# Tuning a nanobody against FliT

The target is protein FliT from Marinobacter: MALILEQFDRLLDDMRHALVKEDWQGLSVLDASARPLVESLMAELRSGEVPTPLVQERLEELQAICQQAQSAAVASRDEARKALEGMRRTSSAARTYQDVSGRRSR

The starting nanobody, numbered sequentially along its chain, is: EVQLVESGGGLVQAGGSLGLSCSASGLTDDGYSMGWYRQAPGKQREFVARIFPSGFKLYADTVKGRFTISRDNAKNTVYLQMNSLKPEDTAVYYCSSRRPYGGSYWGQGTLVTVSS

Structure prediction before any mutation:
Amino acid sequence: MALILEQFDRLLDDMRHALVKEDWQGLSVLDASARPLVESLMAELRSGEVPTPLVQERLEELQAICQQAQSAAVASRDEARKALEGMRRTSSAARTYQDVSGRRSR
Amino acid sequence: EVQLVESGGGLVQAGGSLGLSCSASGLTDDGYSMGWYRQAPGKQREFVARIFPSGFKLYADTVKGRFTISRDNAKNTVYLQMNSLKPEDTAVYYCSSRRPYGGSYWGQGTLVTVSS
């Protein structure tokens, strides 16, 4: 098992827990941590150290978590939407990386 | 060995409902998440829904509000209730089980056809 997959799955788990608790600031901090992990995951994909399907599954999950968080935050009238403004960019980036990784698998 | 068997696929009219199930065998603990993916002809496979050991449910935007994922831990079975079906939901639906920090096991798929 690659260390990067463990780190990435821990990030996803933490994001899911923060979303359940409606911890918008915690989600914002975790979102900021996501970008370097995505970059590391893509680097290992390019080097062949991690199979494409494993990467695609994780990026799809990240995208879905971000979209679900944005939807939940929009339903709230507090400042949660401002704290999560970066997640739209993360969702778009994750989708872009899924497209790149998908060209290598069926 | 892990085996996943889907059932419940078929032909249904637009606006209708259909329930899918996936029975898993060979899972060695409760740490697996289970989910559904689908692939329409000529398109890439896409995520539909996943349920985690904690009970957390994750959905693709395209099915949110119409589809419900659920799990019977005693039977190691995951379900996908599909309501308000549209022709765009036509696809082969695949069950997936993913171990922590690892890869996924996949079923053979079950065809869902939604006619107008």

Every structure and outcome here is a computed prediction, with nothing measured in a lab.

## 1. Positions 101 and 102

In the binder's CDR3 loop, Y101 rests against target E6 and D9, and G102 makes a backbone hydrogen bond to target R58. Does swapping Y to R at position 101 and G to Q at position 102 cost us any binding?

Yes, predicted binding drops, so we keep the starting design. Backbone bonds to target D9 and R58 survive, while packing against D9 goes, a small change that may not explain the loss.

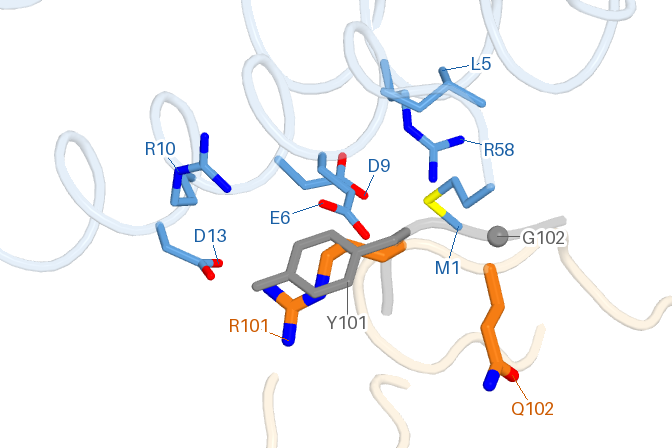
Y to R at position 101 and G to Q at position 102, with old side chains gray, new ones orange, and target residues including E6, D9 and R58 blue. Each close-up shows one of several predicted models, with close polar atoms joined by dashes; the text follows the consensus of the predictions, so the two can differ.

## 2. Positions 52 and 58

In CDR2, F52 touches target R16 and E61, and L58 nestles against target E61, A64 and I65. Is binding enhanced by F to W at position 52 with L to M at position 58?

No, predicted binding is greatly diminished, and no reliable complex emerges. Tryptophan may be too bulky, or methionine may fit less snugly than leucine.

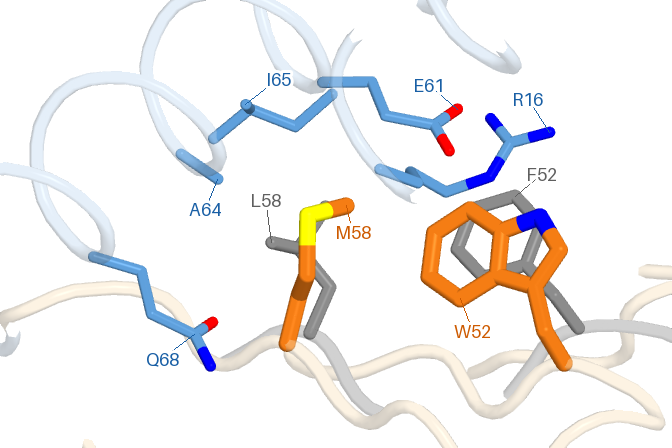
The swaps to W52 and M58, near target R16, E61, A64 and I65.

## 3. Positions 52, 58 and 102

Take the same CDR2 pair, plus G102, the partner of target R58. What do F to Q at position 52, L to W at position 58 and G to A at position 102 do to the complex?

They weaken it sharply in the prediction, leaving the binder's placement uncertain. Lost aromatic packing and crowding at binder position 58 are both plausible causes.

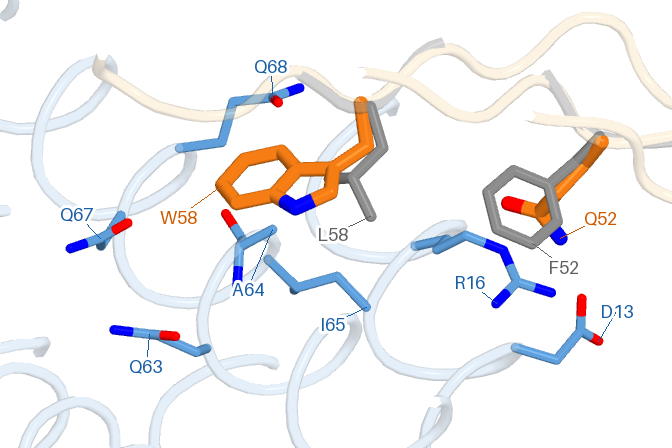
The swaps to Q52 and W58, overlaid on the earlier pose near target R16, A64 and I65.

## 4. Positions 28, 57 and 103

Binder T28 in CDR1 has no lasting contact, K57 makes a backbone bond to target Q68, and G103 grazes target L54. Would T to I at position 28, K to T at position 57 and G to P at position 103 be an upgrade?

No, a large predicted downgrade. The Q68 bond persists and binder D61 gains a hydrogen bond to target Q67, but CDR3 loses its backbone bonds to target D9 and R58. Rigid proline may distort the loop.

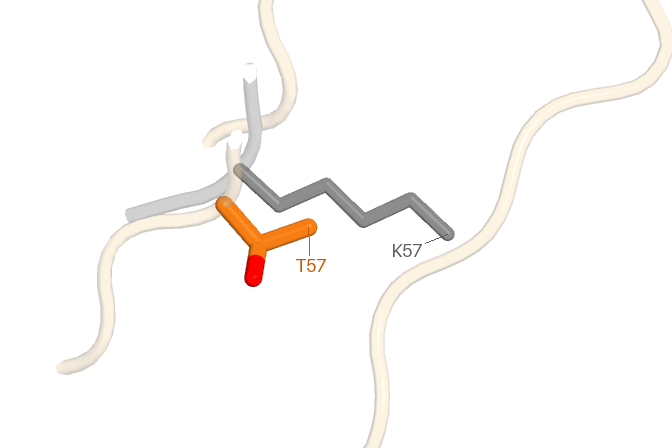
K to T at position 57, with no target residue close enough to draw.

## 5. Positions 56 and 59

In CDR2, F56 covers target R16, L19 and V20, and Y59 makes a backbone bond to target Q68. Does a mutant with F to N at position 56 and Y to E at position 59 gain or lose affinity?

It loses much of its predicted affinity and has no dependable pose. Small, polar asparagine probably cannot cover that largely greasy patch.

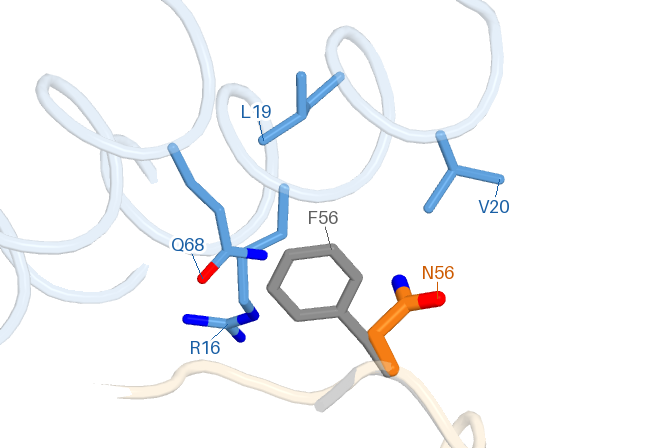
F to N at position 56, overlaid on the earlier pose near target R16, L19 and V20.

## 6. Positions 98 and 102

In CDR3, R98 forms a salt bridge with target E61, close to the positive target R58 that binder G102 bonds to. How does a mutant with R to H at position 98 and G to S at position 102 bind?

Far more weakly than the best design so far, by prediction, with no clear placement. The salt bridge may matter more than any relief from charge repulsion.

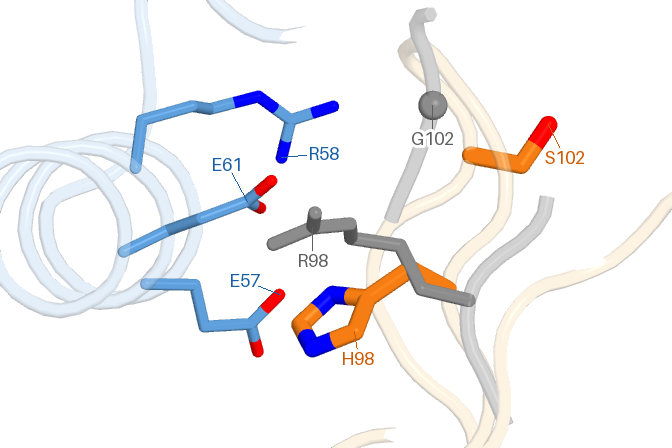
The swaps to H98 and S102, overlaid on the earlier pose near target E57, R58 and E61.

## 7. Positions 52, 58 and 104

Binder F52 and L58 both touch target E61, and S104 hydrogen-bonds to target E57. Do F to T at position 52, L to F at position 58 and S to D at position 104 cost us anything?

Yes, much predicted binding is lost, and the contacts become uncertain. CDR2 packing may suffer, and aspartate could repel target E57.

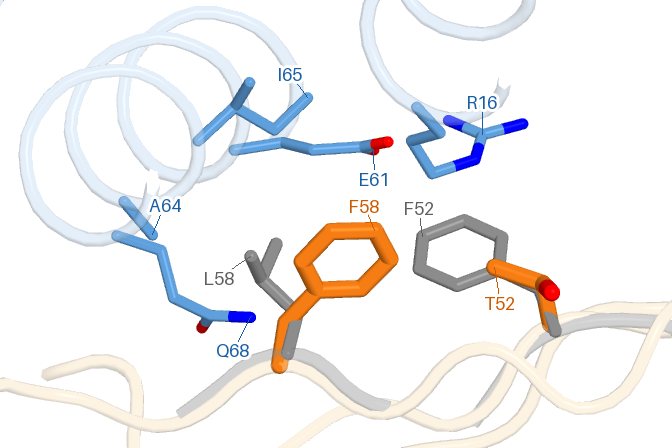
The swaps to T52 and F58, overlaid on the earlier pose near target R16, E61 and I65.

## 8. Positions 52 and 98

Target E61 meets both the ring of binder F52 and the charge of binder R98. Is binding enhanced by F to L at position 52 with R to S at position 98?

No, it is predicted to fall steeply, with no trustworthy pose. Serine cannot form the salt bridge, though losing the ring may also contribute.

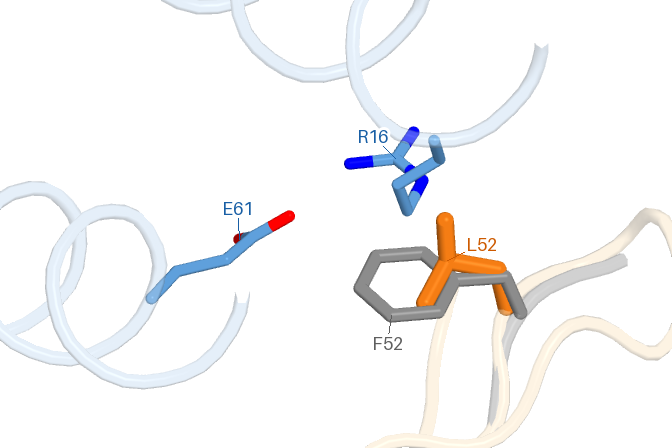
F to L at position 52, overlaid on the earlier pose near target R16 and E61.

## 9. Positions 57, 59 and 102

Backbone bonds link binder K57 and Y59 to target Q68, and binder G102 to target R58. What do K to R at position 57, Y to R at position 59 and G to A at position 102 do to the complex?

They strengthen the modelled complex, and all three carry forward. Those bonds remain, and R59 now also lies against target Q68. In the framework, F47 gains a backbone bond to target E60, and K64 a hydrogen bond to target S71. The binder may seat more closely, but no single swap can take the credit.

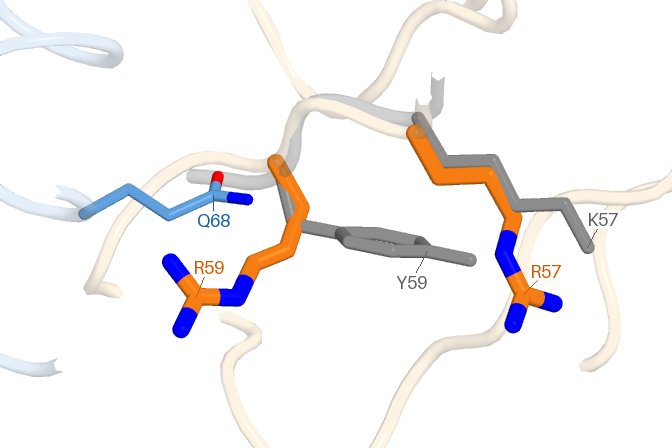
The swaps to R57 and R59, beside target Q68.

## 10. Positions 52 and 101

Binder F52 now touches target R16, while Y101 touches target M1, E6 and D9. Suppose we swap F to Y at position 52 and Y to N at position 101. Is that an upgrade?

Yes, a predicted upgrade, and both swaps join the best design so far. Y52 keeps the R16 contact and adds a hydrogen bond to target E61, probably through its hydroxyl. N101 covers less surface but still touches E6 and keeps the backbone bond to D9. The added bond plausibly explains the gain.

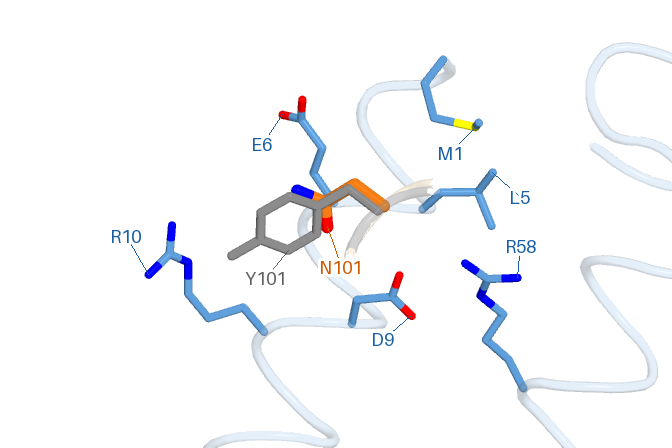
Y to N at position 101, near target M1, E6 and D9.

## 11. Positions 52 and 98

Binder Y52 spans target R16 and E61, and R98 now forms salt bridges with target E57 and E61. Does a mutant with Y to N at position 52 and R to W at position 98 gain or lose affinity?

Its predicted affinity plunges, and no convincing complex forms. Removing both ring and charge likely leaves these target residues poorly partnered.

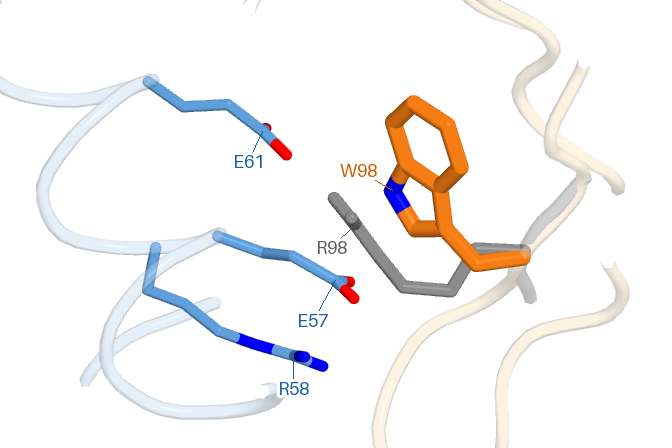
R to W at position 98, overlaid on the earlier pose near target E57, R58 and E61.

## 12. Positions 101 and 102

Binder N101 contacts target E6 and D9, and A102 bonds to target R58. How does a mutant with N to Y at position 101 and A to E at position 102 bind?

It is predicted to bind about as well as the best design so far, which we keep. Both backbone bonds persist, and tyrosine spreads over target E6, D9 and R10. The backbone may matter more than the side chains here, unless the swaps offset each other.

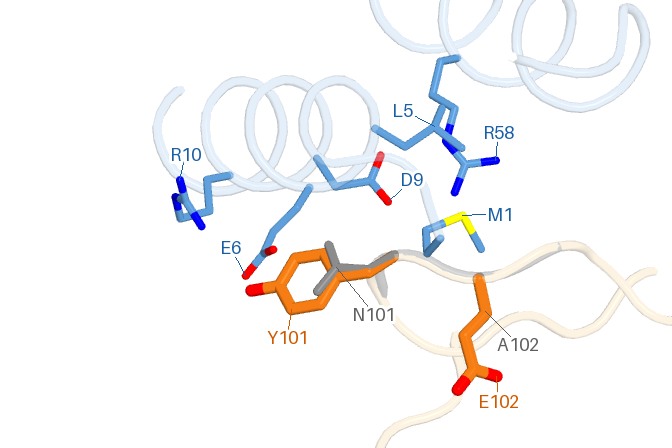
The swaps to Y101 and E102, near target E6, D9, R10 and R58.

## 13. Positions 52 and 57

Binder Y52 hydrogen-bonds to target E61, and R57 makes a backbone bond to target Q68. Do Y to F at position 52 and R to L at position 57 cost us anything?

Yes, predicted binding declines. The Q68 bond and the packing against target R16 remain, but the E61 bond disappears. This again points to the hydroxyl, although the second swap could share the blame.

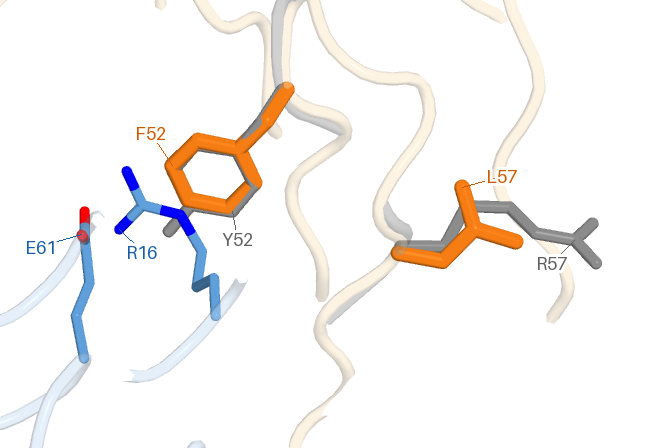
The swaps to F52 and L57, with target R16 and E61 and the old binder overlaid on the new pose.

## 14. Positions 56, 58 and 101

Binder F56 covers target L19 and V20, L58 meets target A64 and I65, and N101 touches target E6. Is binding enhanced by F to G at position 56, L to W at position 58 and N to I at position 101?

No, computed binding is severely diminished, and the pose is unresolved. Glycine probably leaves a hydrophobic patch bare, while tryptophan may crowd the neighbouring helix.

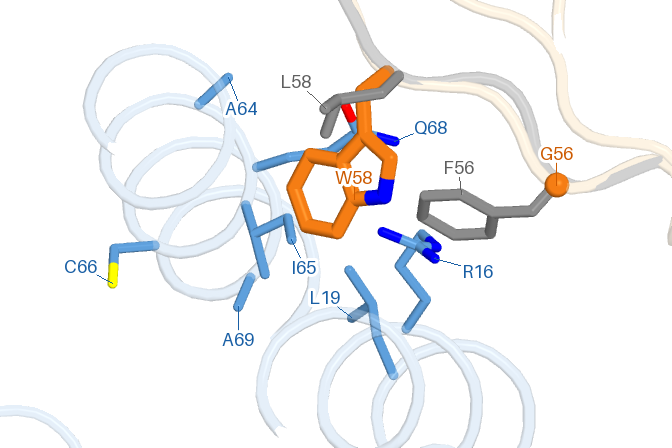
The swaps to G56 and W58, overlaid on the earlier pose near target L19, A64 and I65.

## 15. Positions 50 and 56

In CDR2, R50 forms a salt bridge with target E61, and F56 lies across target R16, L19 and V20. What do R to Y at position 50 and F to S at position 56 do to the complex?

They are predicted to weaken it greatly, leaving no reliable contacts to inspect. The lost charge, the lost hydrophobic cover or both could be responsible.

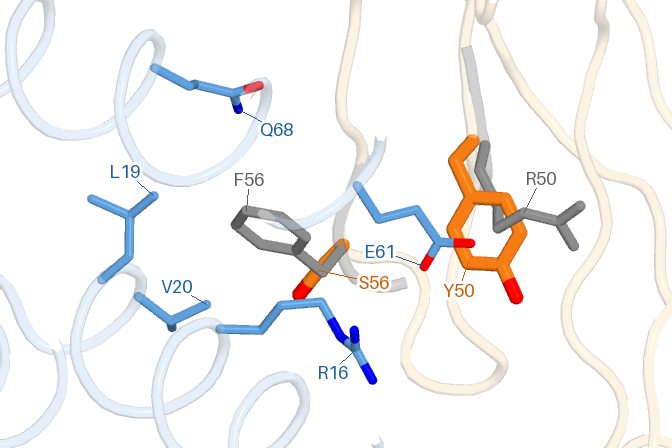
The swaps to Y50 and S56, overlaid on the earlier pose near target L19, V20 and E61.

## 16. Positions 56, 59 and 101

Binder F56 covers the patch around target L19, R59 holds target Q68, and N101 meets target E6 and D9. Would F to H at position 56, R to I at position 59 and N to H at position 101 be an upgrade?

No, a large predicted downgrade, and the binder shifts. H56 moves to target P51 and L54, H101 moves to target R16 and E61, and I59 has no lasting contact. Binder F47 also loses its bond to target E60. Histidine may be too polar to anchor position 56.

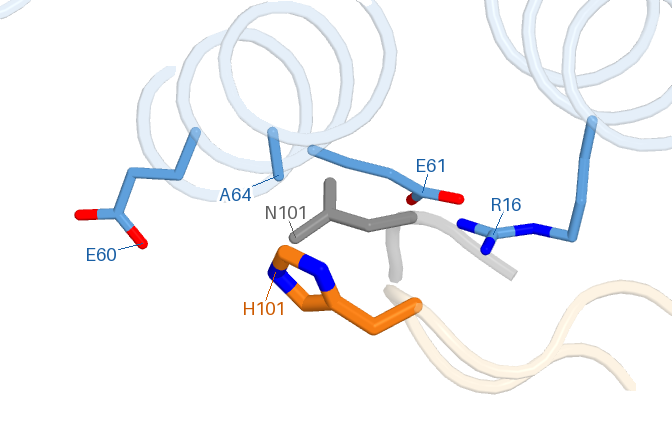
N to H at position 101, near target R16 and E61, with the old binder overlaid on the new pose.

## What FliT wants from a binder

The best design overall is mutant 10, which carries Y52, R57, R59, N101 and A102 and is predicted to bind far better than the start: EVQLVESGGGLVQAGGSLGLSCSASGLTDDGYSMGWYRQAPGKQREFVARIYPSGFRLRADTVKGRFTISRDNAKNTVYLQMNSLKPEDTAVYYCSSRRPNAGSYWGQGTLVTVSS

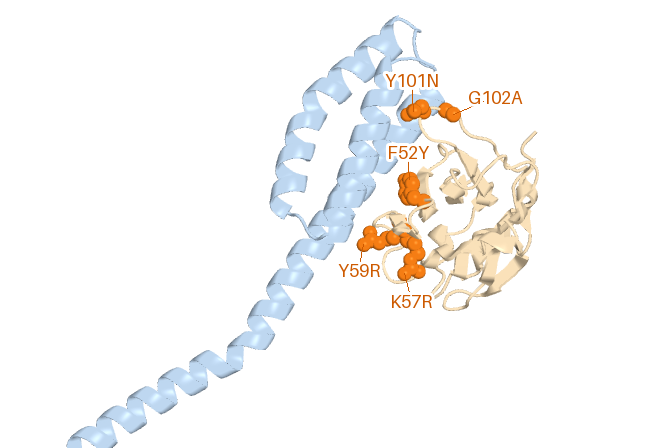
The final complex, with the target pale blue, the binder pale orange and side chains that differ from the start as orange spheres.

The predictions favor a CDR2 that fits closely against the target's helices: phenylalanine at position 56 over target R16, L19 and V20, leucine at 58 against target A64 and I65, and tyrosine at 52 to touch target R16 while bonding to E61. They also favor arginines at binder positions 45, 50 and 98, facing the acidic target E57 and E61.

Binder positions 57, 59, 101 and 102 work largely through backbone bonds. Arginines at 57 and 59 belong to the favored combination, while 101 and 102 accept some variety.

Mutants that replace binder R50, F56, L58 or R98, or put proline at 103, all fare much worse in the predictions. Each of those swaps comes with others, so treat them as risks to avoid whose individual costs remain unknown.